# Mutating a minibinder against a Microlunatus oxidoreductase-like protein

The target is the Gfo/Idh/MocA-like oxidoreductase N-terminal domain-containing protein from Microlunatus sp. Gsoil 973.

Target sequence: MRLDSTVTAKSEPVTTVPRVRWGILSTGHIAGVFARDLALMPSEAELGAVASRTIDKAKTFADEYGFARPYGSYAELAADPDIDVVYIASPHSDHFASAKLCLESGKSVLVEKPLTASAADTETLVNLAQERSLFLMEALWTRTNPPAAQGGGDRHLR

Starting binder sequence: MEIELKFDAKNITLEEAKEEIKKELAELIKRGLITPLLANIMFVFLVIQYKENGGPATVPYRQ

Predicted structure:
């Protein structure tokens, strides 16, 4: 009777952040920005899958940013058993449907602002995430468009 | 509910900031305050915020 894996209570003094398998829903400009940001964290974020409305757009995006699996539909991404969390950057009017699809498929979600168009839709997503023990987060980036140079062509801002 | 992480990240490289963020998140995991999956999502968010702005950030987390 060996309990090596279960009785090893000694954890490493430094607990690493686990590697998580990311999907990206949509292939627009903001999705590309996020994809480049994920690439800064190769030990922590796997570039698992990307979906667009068409397979050709998904393939182009996957080739450009190094995603393993392109999909021509959001449902295929949501159903991918090798994805833990989906970043959603679809058009604002589609945020609710895309987030609901992913949560219903057992995927935690990070949704670009605004989360939804209404308080009722937001409450639906929050309840769904809680029922399924999944994470629902709104990507409230504090973004500053830095000037191209000090004192020159500064900000095109906000 | 929001979870706010703070660290003294001024005047360090992005790689050094990633290590400081991992250290803070690892402590929260050790204390049972967050799960490893949430820690990863928070890590990704915080690294992006540091790259954009530096300094401490608020991670919007909804239960």
């Amino acid at each position: 009777m060996r309990l090596d894996s279960t009785v090893t209570a000694k954890s490493e003094p430094v607990t690493t952040v686990p590697r998580v398998r990311w999907g990206i829903l949509s292939t627009g400009h903001i999705a590309g920005v996020f994809a480049r940001d994920l690439a800064l964290m190769p030990s922590e974020a796997e570039l698992g899958a990307v979906a667009s409305r068409t397979i050709d757009k998904a393939k182009t995006f996957a080739d450009e940013y190094g995603f393993a699996r392109p999909y021509g539909s959001y449902a295929e991404l949501a159903a991918d058993p090798d994805i833990d969390v989906v970043y959603i950057a679809s058009p604002h009017s589609d945020h609710f449907a895309s987030a609901k699809l992913c949560l219903e498929s057992g995927k935690s979600v990070l949704v670009e602002k605004p989360l939804t168009a209404s308080a009722a839709d937001t409450e639906t997503l929050v309840n769904l995430a809680q029922e399924r023990s999944l994470f629902l987060m709104e990507a409230l980036w504090t973004r500053t468009n830095p000037p191209a140079a000090q004192g020159g062509g500064d900000r095109h801002l906000r | 509910m929001e979870i706010e992480l703070k660290f003294d990240a001024k005047n360090i490289t992005l790689e050094e900031a990633k290590e400081e963020i991992k250290k803070e998140l690892a402590e929260l995991i050790k204390r049972g305050l967050i799960t490893p999956l949430l820690a990863n999502i928070m890590f990704v968010f915080l690294v992006i915020q540091y790259k954009e702005n530096g300094g401490p950030a608020t991670v919007p987390y909804r239960q």

All structures and binding effects described here are computed predictions, and none has been measured.

## The middle of the second helix

The first trial puts phenylalanine in place of Asn40, in the binder's second helix. According to the prediction, this variant binds far worse than the parent sequence, meaning the best design so far, which is replaced only when a trial improves on it. Asn40 lies against target Val17 and Val20 and hydrogen bonds to Trp22 and the backbone of Pro18 and Glu44. A bulky ring cannot supply those bonds, though the variant's pose is too uncertain to interpret.

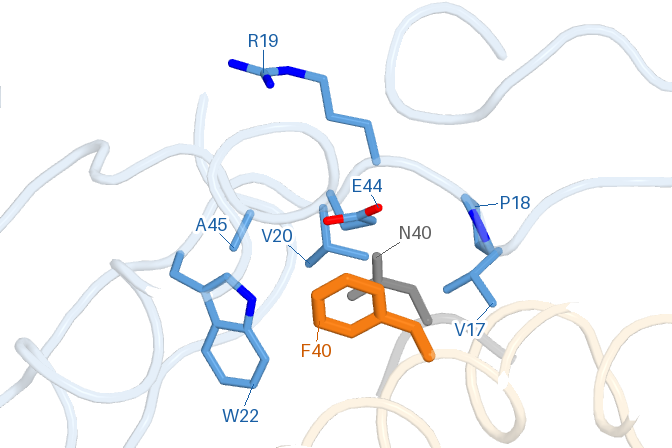
Phenylalanine (orange) in place of binder Asn40 (gray), with target residues in blue, including Pro18, Trp22 and Glu44. Dashes in these pictures mark polar contacts in a single prediction; only those that persist from model to model count as bonds in the text.

Next come methionine in place of Phe43, on the same helix, and methionine in place of Arg62, on the second strand. Predicted affinity turns out lower. Phe43 covers target Val17, Met41 and Glu44, whereas methionine keeps only Glu44, and position 62 loses a marginal contact with target Leu136. The binder shifts, and its first helix loses packing against target Thr15 and Val17. Either mutation could be responsible.

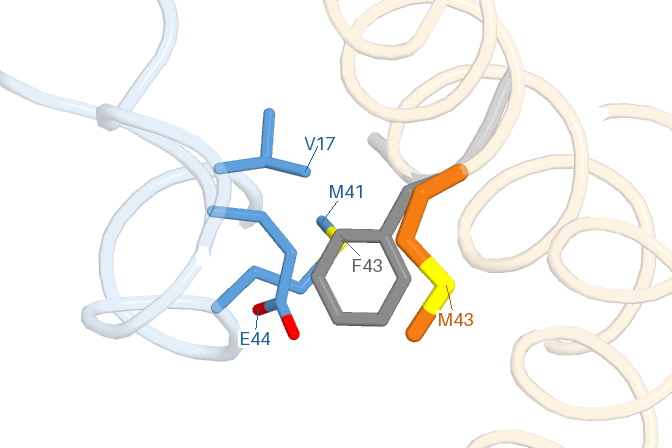
Methionine in place of binder Phe43, with target Val17, Met41 and Glu44.

Introducing isoleucine in place of the binder's Val44 decreases computed affinity. Valine sits among target Trp22, Phe34, Leu38 and Met41; isoleucine reaches Ala45 but loses Phe34, and the pose moves. This hydrophobic pocket seems to have little room for another carbon.

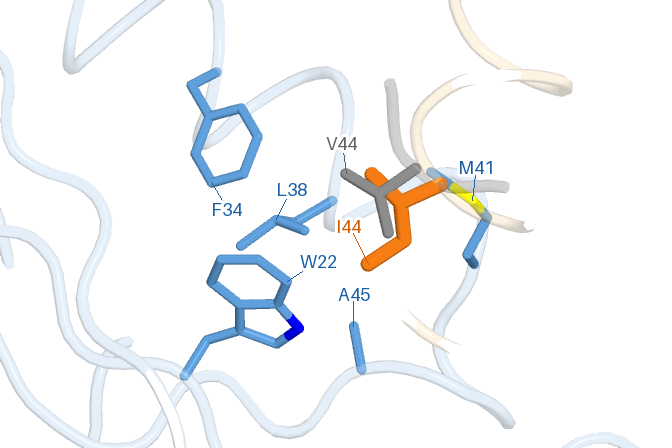
Isoleucine in place of binder Val44, with target Trp22, Phe34, Leu38, Met41 and Ala45.

With threonine in place of Phe43, the binder is predicted to bind about as well as the parent sequence, which is retained. Threonine only grazes target Glu44, and the first helix slips off target Val17. Binder Lys18, however, trades its hydrogen bond to the backbone of target Leu40 for a salt bridge with Glu44, which may compensate.

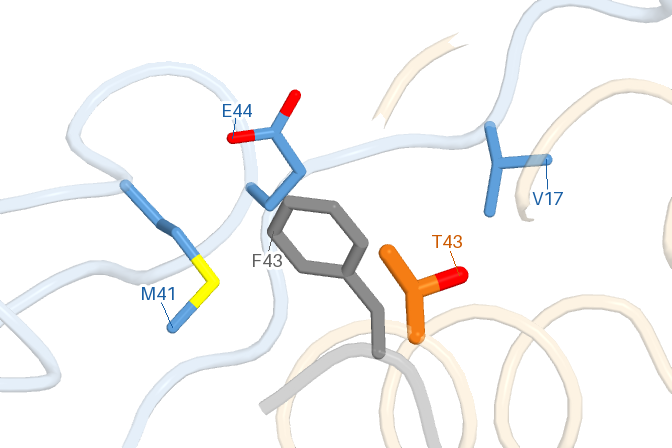
Threonine in place of binder Phe43, with target Val17, Met41 and Glu44.

## The helix pair and the loop before it

Modelled affinity with methionine in place of Ile48, further along the second helix, turns out lower. Methionine keeps isoleucine's contacts with target Phe34, Asp37 and Trp141 and adds Leu38 and Met41. Yet the binder shifts, losing some first-helix packing and the bond from its Asn40 to target Trp22. The longer side chain apparently gains local contact at the expense of the overall fit.

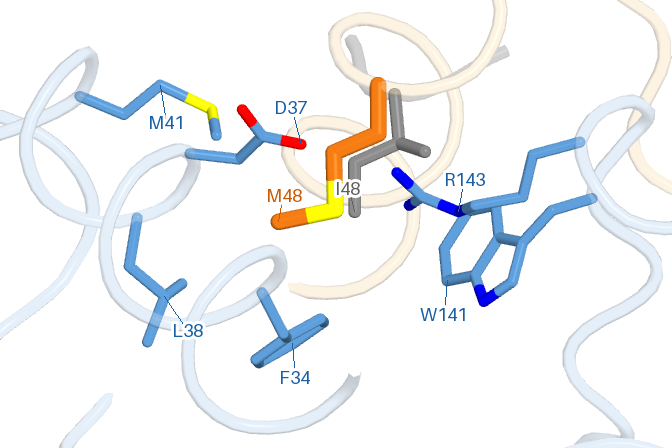
Methionine in place of binder Ile48, with target Phe34, Asp37, Leu38, Met41 and Trp141.

Introducing asparagine in place of Leu14, in the first helix, and arginine in place of Lys51, in the second, reduces predicted affinity. Arginine preserves lysine's salt bridge to target Asp37 and its packing against Leu40, while asparagine gives up a light touch on that same leucine. In the shifted pose, binder Lys18 loses its backbone hydrogen bond and binder Lys22 its salt bridge to target Glu44. These losses may explain the result, but cannot be assigned to one mutation.

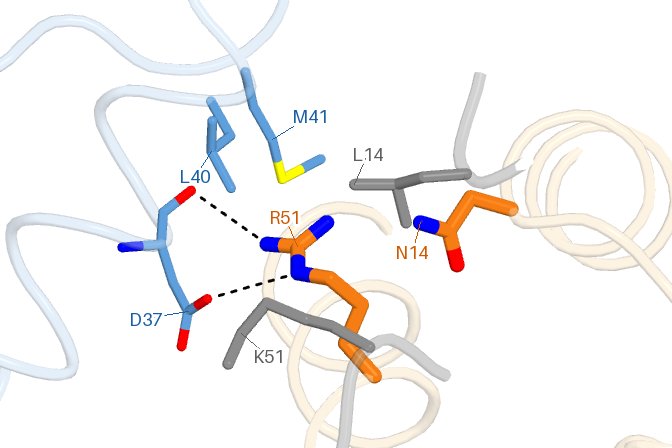
Arginine in place of binder Lys51 and asparagine in place of Leu14, with target Asp37, Leu40 and Met41.

According to the prediction, a binder with leucine in place of Asn40 binds worse than the parent sequence. Leucine is close to asparagine in size and rests against target Val17, Pro18 and Val20, but the hydrogen bonds disappear and the pose shifts. This suggests that filling the space is not enough without the amide.

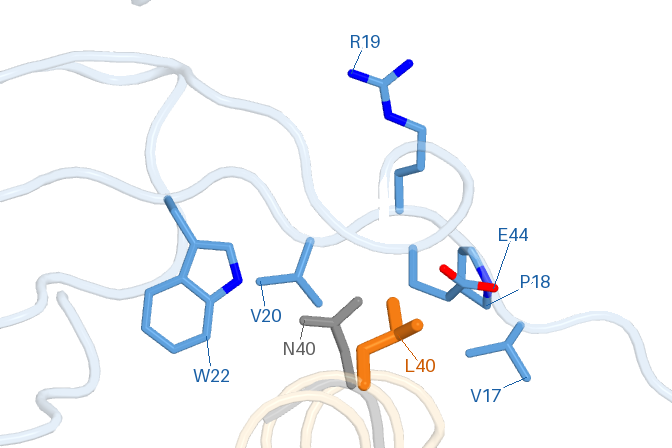
Leucine in place of binder Asn40, with target Val17, Pro18, Val20, Trp22 and Glu44.

Computed affinity with lysine in place of Asp8, in the loop before the first helix, turns out higher, and the variant becomes the parent sequence. Neither residue makes a lasting contact with the target, and binder Ala26 actually loses its packing against target Thr15. Reversing the charge could act at a distance or on the binder's own fold, but the contacts do not explain the gain.

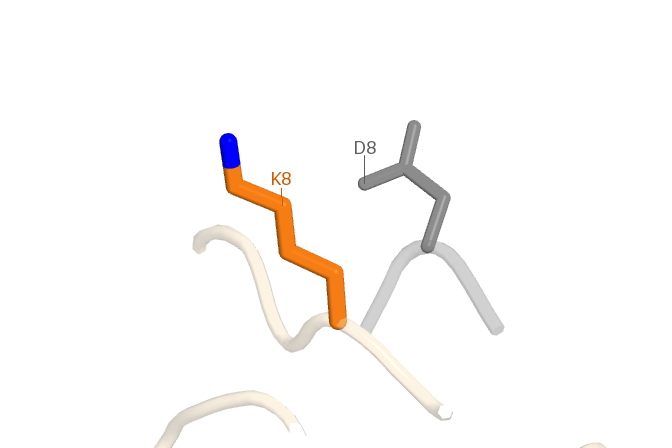
Lysine in place of binder Asp8, with the old binder laid onto the new pose and no target residue near enough to draw.

## Along the length of the second helix

Introducing phenylalanine in place of the binder's Leu38, near the start of this helix, lowers predicted affinity. Both side chains lie against target Phe135, so the ring finds no new partner. The binder moves, and its Lys22, Leu25 and Ile29 lose their packing on target Val17 and Thr15, perhaps to accommodate the extra bulk.

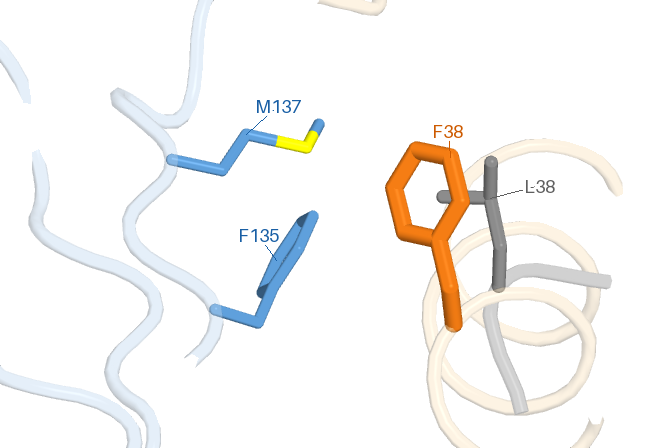
Phenylalanine in place of binder Leu38, with target Phe135 and Met137.

The variant with serine in place of Gln49, toward the helix's far end, is expected to bind much like the parent sequence and is not carried forward. Both residues merely brush target Trp141, so a shorter polar side chain probably has little to lose.

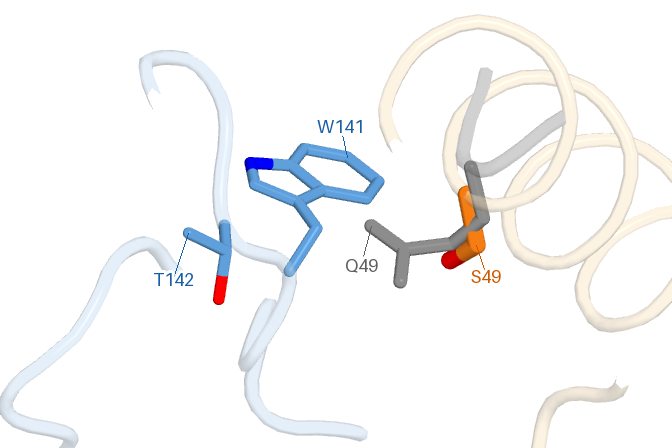
Serine in place of binder Gln49, with target Trp141 and Thr142.

Predicted affinity with leucine in place of the binder's Ile48 turns out far lower. Both isomers contact target Phe34, Asp37, Met41 and Trp141. As with methionine, though, the pose shifts, first-helix contacts are lost and binder Asn40 lets go of target Trp22. Isoleucine's branch near the backbone may help seat the helix, although the local contacts hardly account for so large a drop.

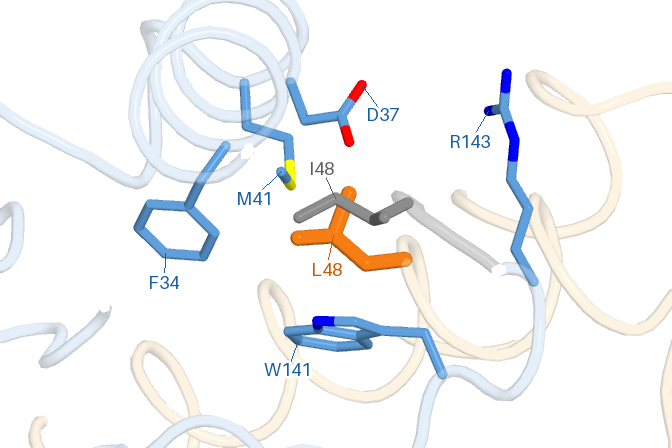
Leucine in place of binder Ile48, with target Phe34, Asp37, Met41 and Trp141.

Introducing asparagine in place of Phe43 and threonine in place of Gln63, the binder's last residue, sharply decreases modelled affinity. Asparagine only skims target Met41 and Glu44, and position 63 has no stable contact before or after. Binder Lys18 loses its backbone hydrogen bond without gaining the salt bridge seen with threonine at 43. That difference may matter, but the two mutations are not separated.

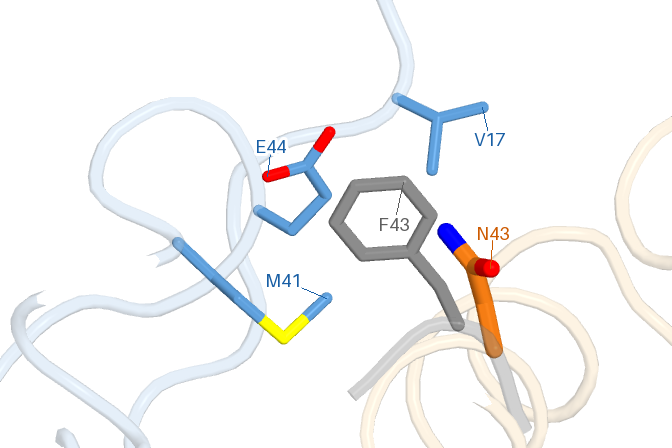
Asparagine in place of binder Phe43, with target Val17, Met41 and Glu44.

With arginine in place of both Gln49 and Glu52, the binder is predicted to bind about as well as before, so the parent sequence stands. Arg52 turns a like-charge approach to target Asp37 into a salt bridge, and both arginines lean on target Trp141. Binder Arg49, however, now sits near the positive charge of target Arg143, so the effects may cancel.

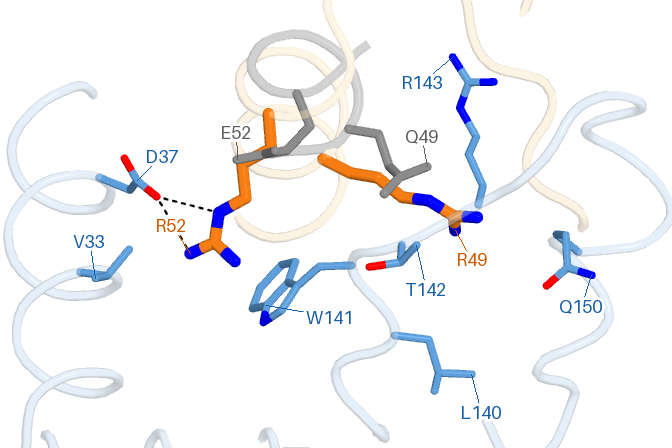
Arginine in place of binder Gln49 and Glu52, with the old binder laid onto the new pose beside target Asp37, Trp141 and Arg143.

Computed affinity with valine in place of Asn40 and threonine in place of Asn53 turns out lower. Like leucine, valine contacts target Val17, Pro18 and Val20 but offers no side-chain hydrogen bonds. At the end of the binder's helix, position 53 also loses a hydrogen bond to target Thr144, so both mutations may contribute.

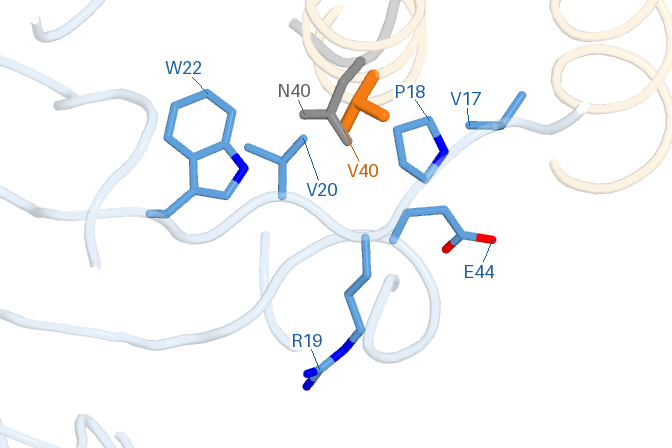
Valine in place of binder Asn40, with target Val17, Pro18, Val20, Trp22 and Glu44.

## The binder's strands and the surface around target Leu140

Introducing glutamate in place of Lys6, on the first strand, and glutamine in place of Phe45, on the second helix, increases predicted affinity. Both join Lys8 in the parent sequence. Phe45 lies across target Met137, Ala139, Leu140 and Trp141; glutamine contacts Leu110 and Trp141 and hydrogen bonds to the Leu140 backbone. In the adjusted pose, binder Gln49 also bonds to that backbone and binder Leu38 reaches target Met137. Satisfying the backbone is a plausible benefit, although Glu6 cannot be excluded just because position 6 makes no steady contact.

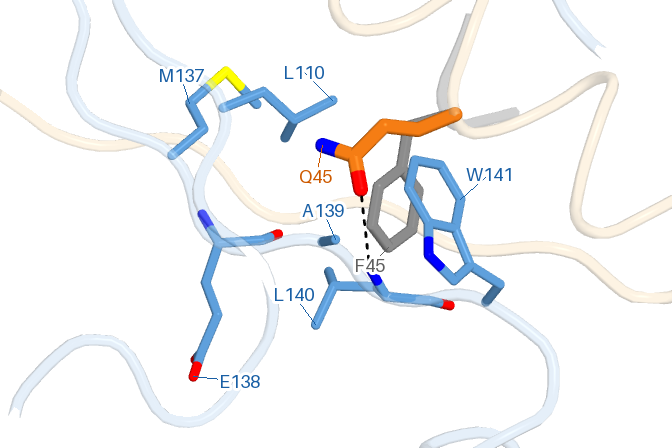
Glutamine in place of binder Phe45, with target Leu110, Met137, Ala139, Leu140 and Trp141.

According to the prediction, the variant with arginine in place of Pro60, on the second strand, binds better, and it becomes the parent sequence. Proline packs against target Leu140, whereas arginine scarcely reaches Leu140 or Met137. The neighbouring binder Tyr61, however, gains contact with target Met137. Removing proline's backbone constraint may let the strand settle more comfortably.

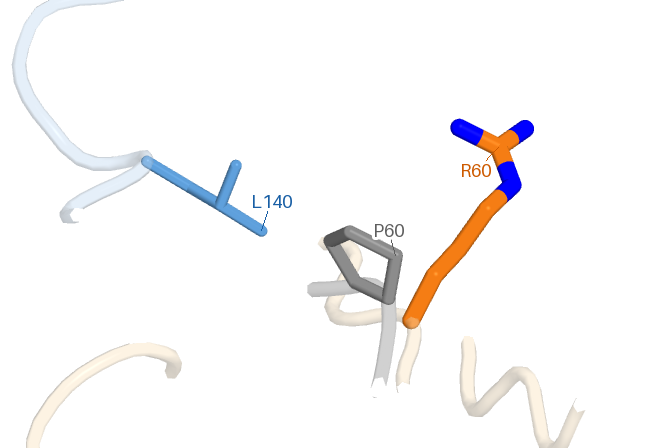
Arginine in place of binder Pro60, with target Leu140.

## The helix face beside target Val17

Modelled affinity with lysine in place of the binder's Asn40 and leucine in place of its Phe43 turns out lower. Lysine lies along target Val17 and Val20 without reproducing asparagine's hydrogen bonds, and leucine keeps only target Glu44 of the ring's partners. The first helix also loses target Val17. The result fits the other replacements of Asn40, though leucine may share the cost.

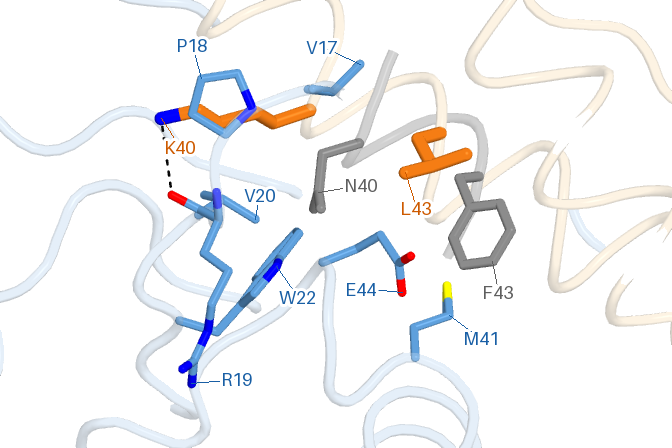
Lysine in place of binder Asn40 and leucine in place of Phe43, with target Val17, Val20, Trp22, Met41 and Glu44.

Introducing leucine in place of Ala39, in the second helix, greatly decreases predicted affinity. Alanine only just meets target Val17. Leucine packs against it, but the binder adopts a different pose, which suggests that the original arrangement has no room for the larger side chain.

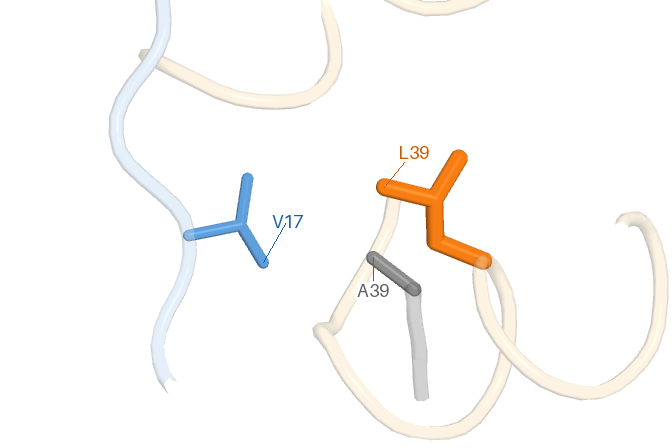
Leucine in place of binder Ala39, with target Val17.

## The interface as a whole

The best design carries glutamate in place of Lys6, lysine in place of Asp8, glutamine in place of Phe45 and arginine in place of Pro60. It is predicted to bind far better than the starting design, with a confidently modelled interface.

Final binder sequence: MEIELEFKAKNITLEEAKEEIKKELAELIKRGLITPLLANIMFVQLVIQYKENGGPATVRYRQ

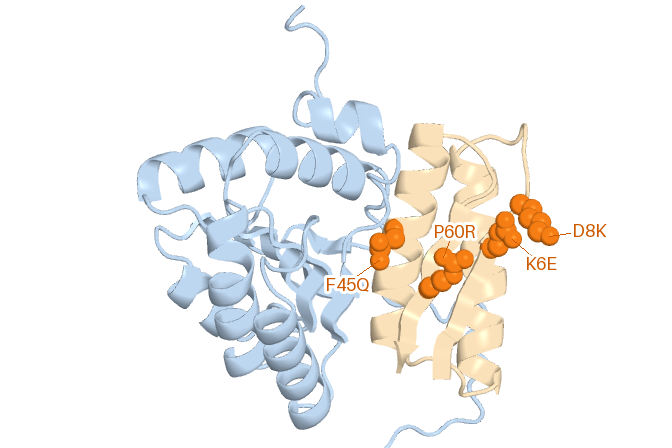
The final complex, with the target pale blue, the binder pale orange and the mutated side chains as orange spheres.

The predictions favor a binder whose second helix carries the interface. Position 40 wants asparagine, bonding to target Trp22 and the backbone of Pro18 and Glu44. Binder Val44 and Ile48 suit the hydrophobic surface around target Phe34, while binder Leu37, Leu38, Ile41 and Tyr61 cover the patch around target Phe135 and Met137. At the edges, binder Lys22 and Lys51 pair with target Glu44 and Asp37, and binder Lys18 bonds to the backbone of target Leu40.

They also favor glutamine at binder position 45, tested only alongside Glu6, as well as lysine at 8 and arginine over proline at 60. Phenylalanine serves at 43, though threonine is tolerated, and position 49 appears permissive. The things to avoid are hydrophobic replacements at 40, extra bulk at 38, 39 or 44, and leucine or methionine at 48. Even conservative mutations there tend to move the whole binder and lower its predicted affinity.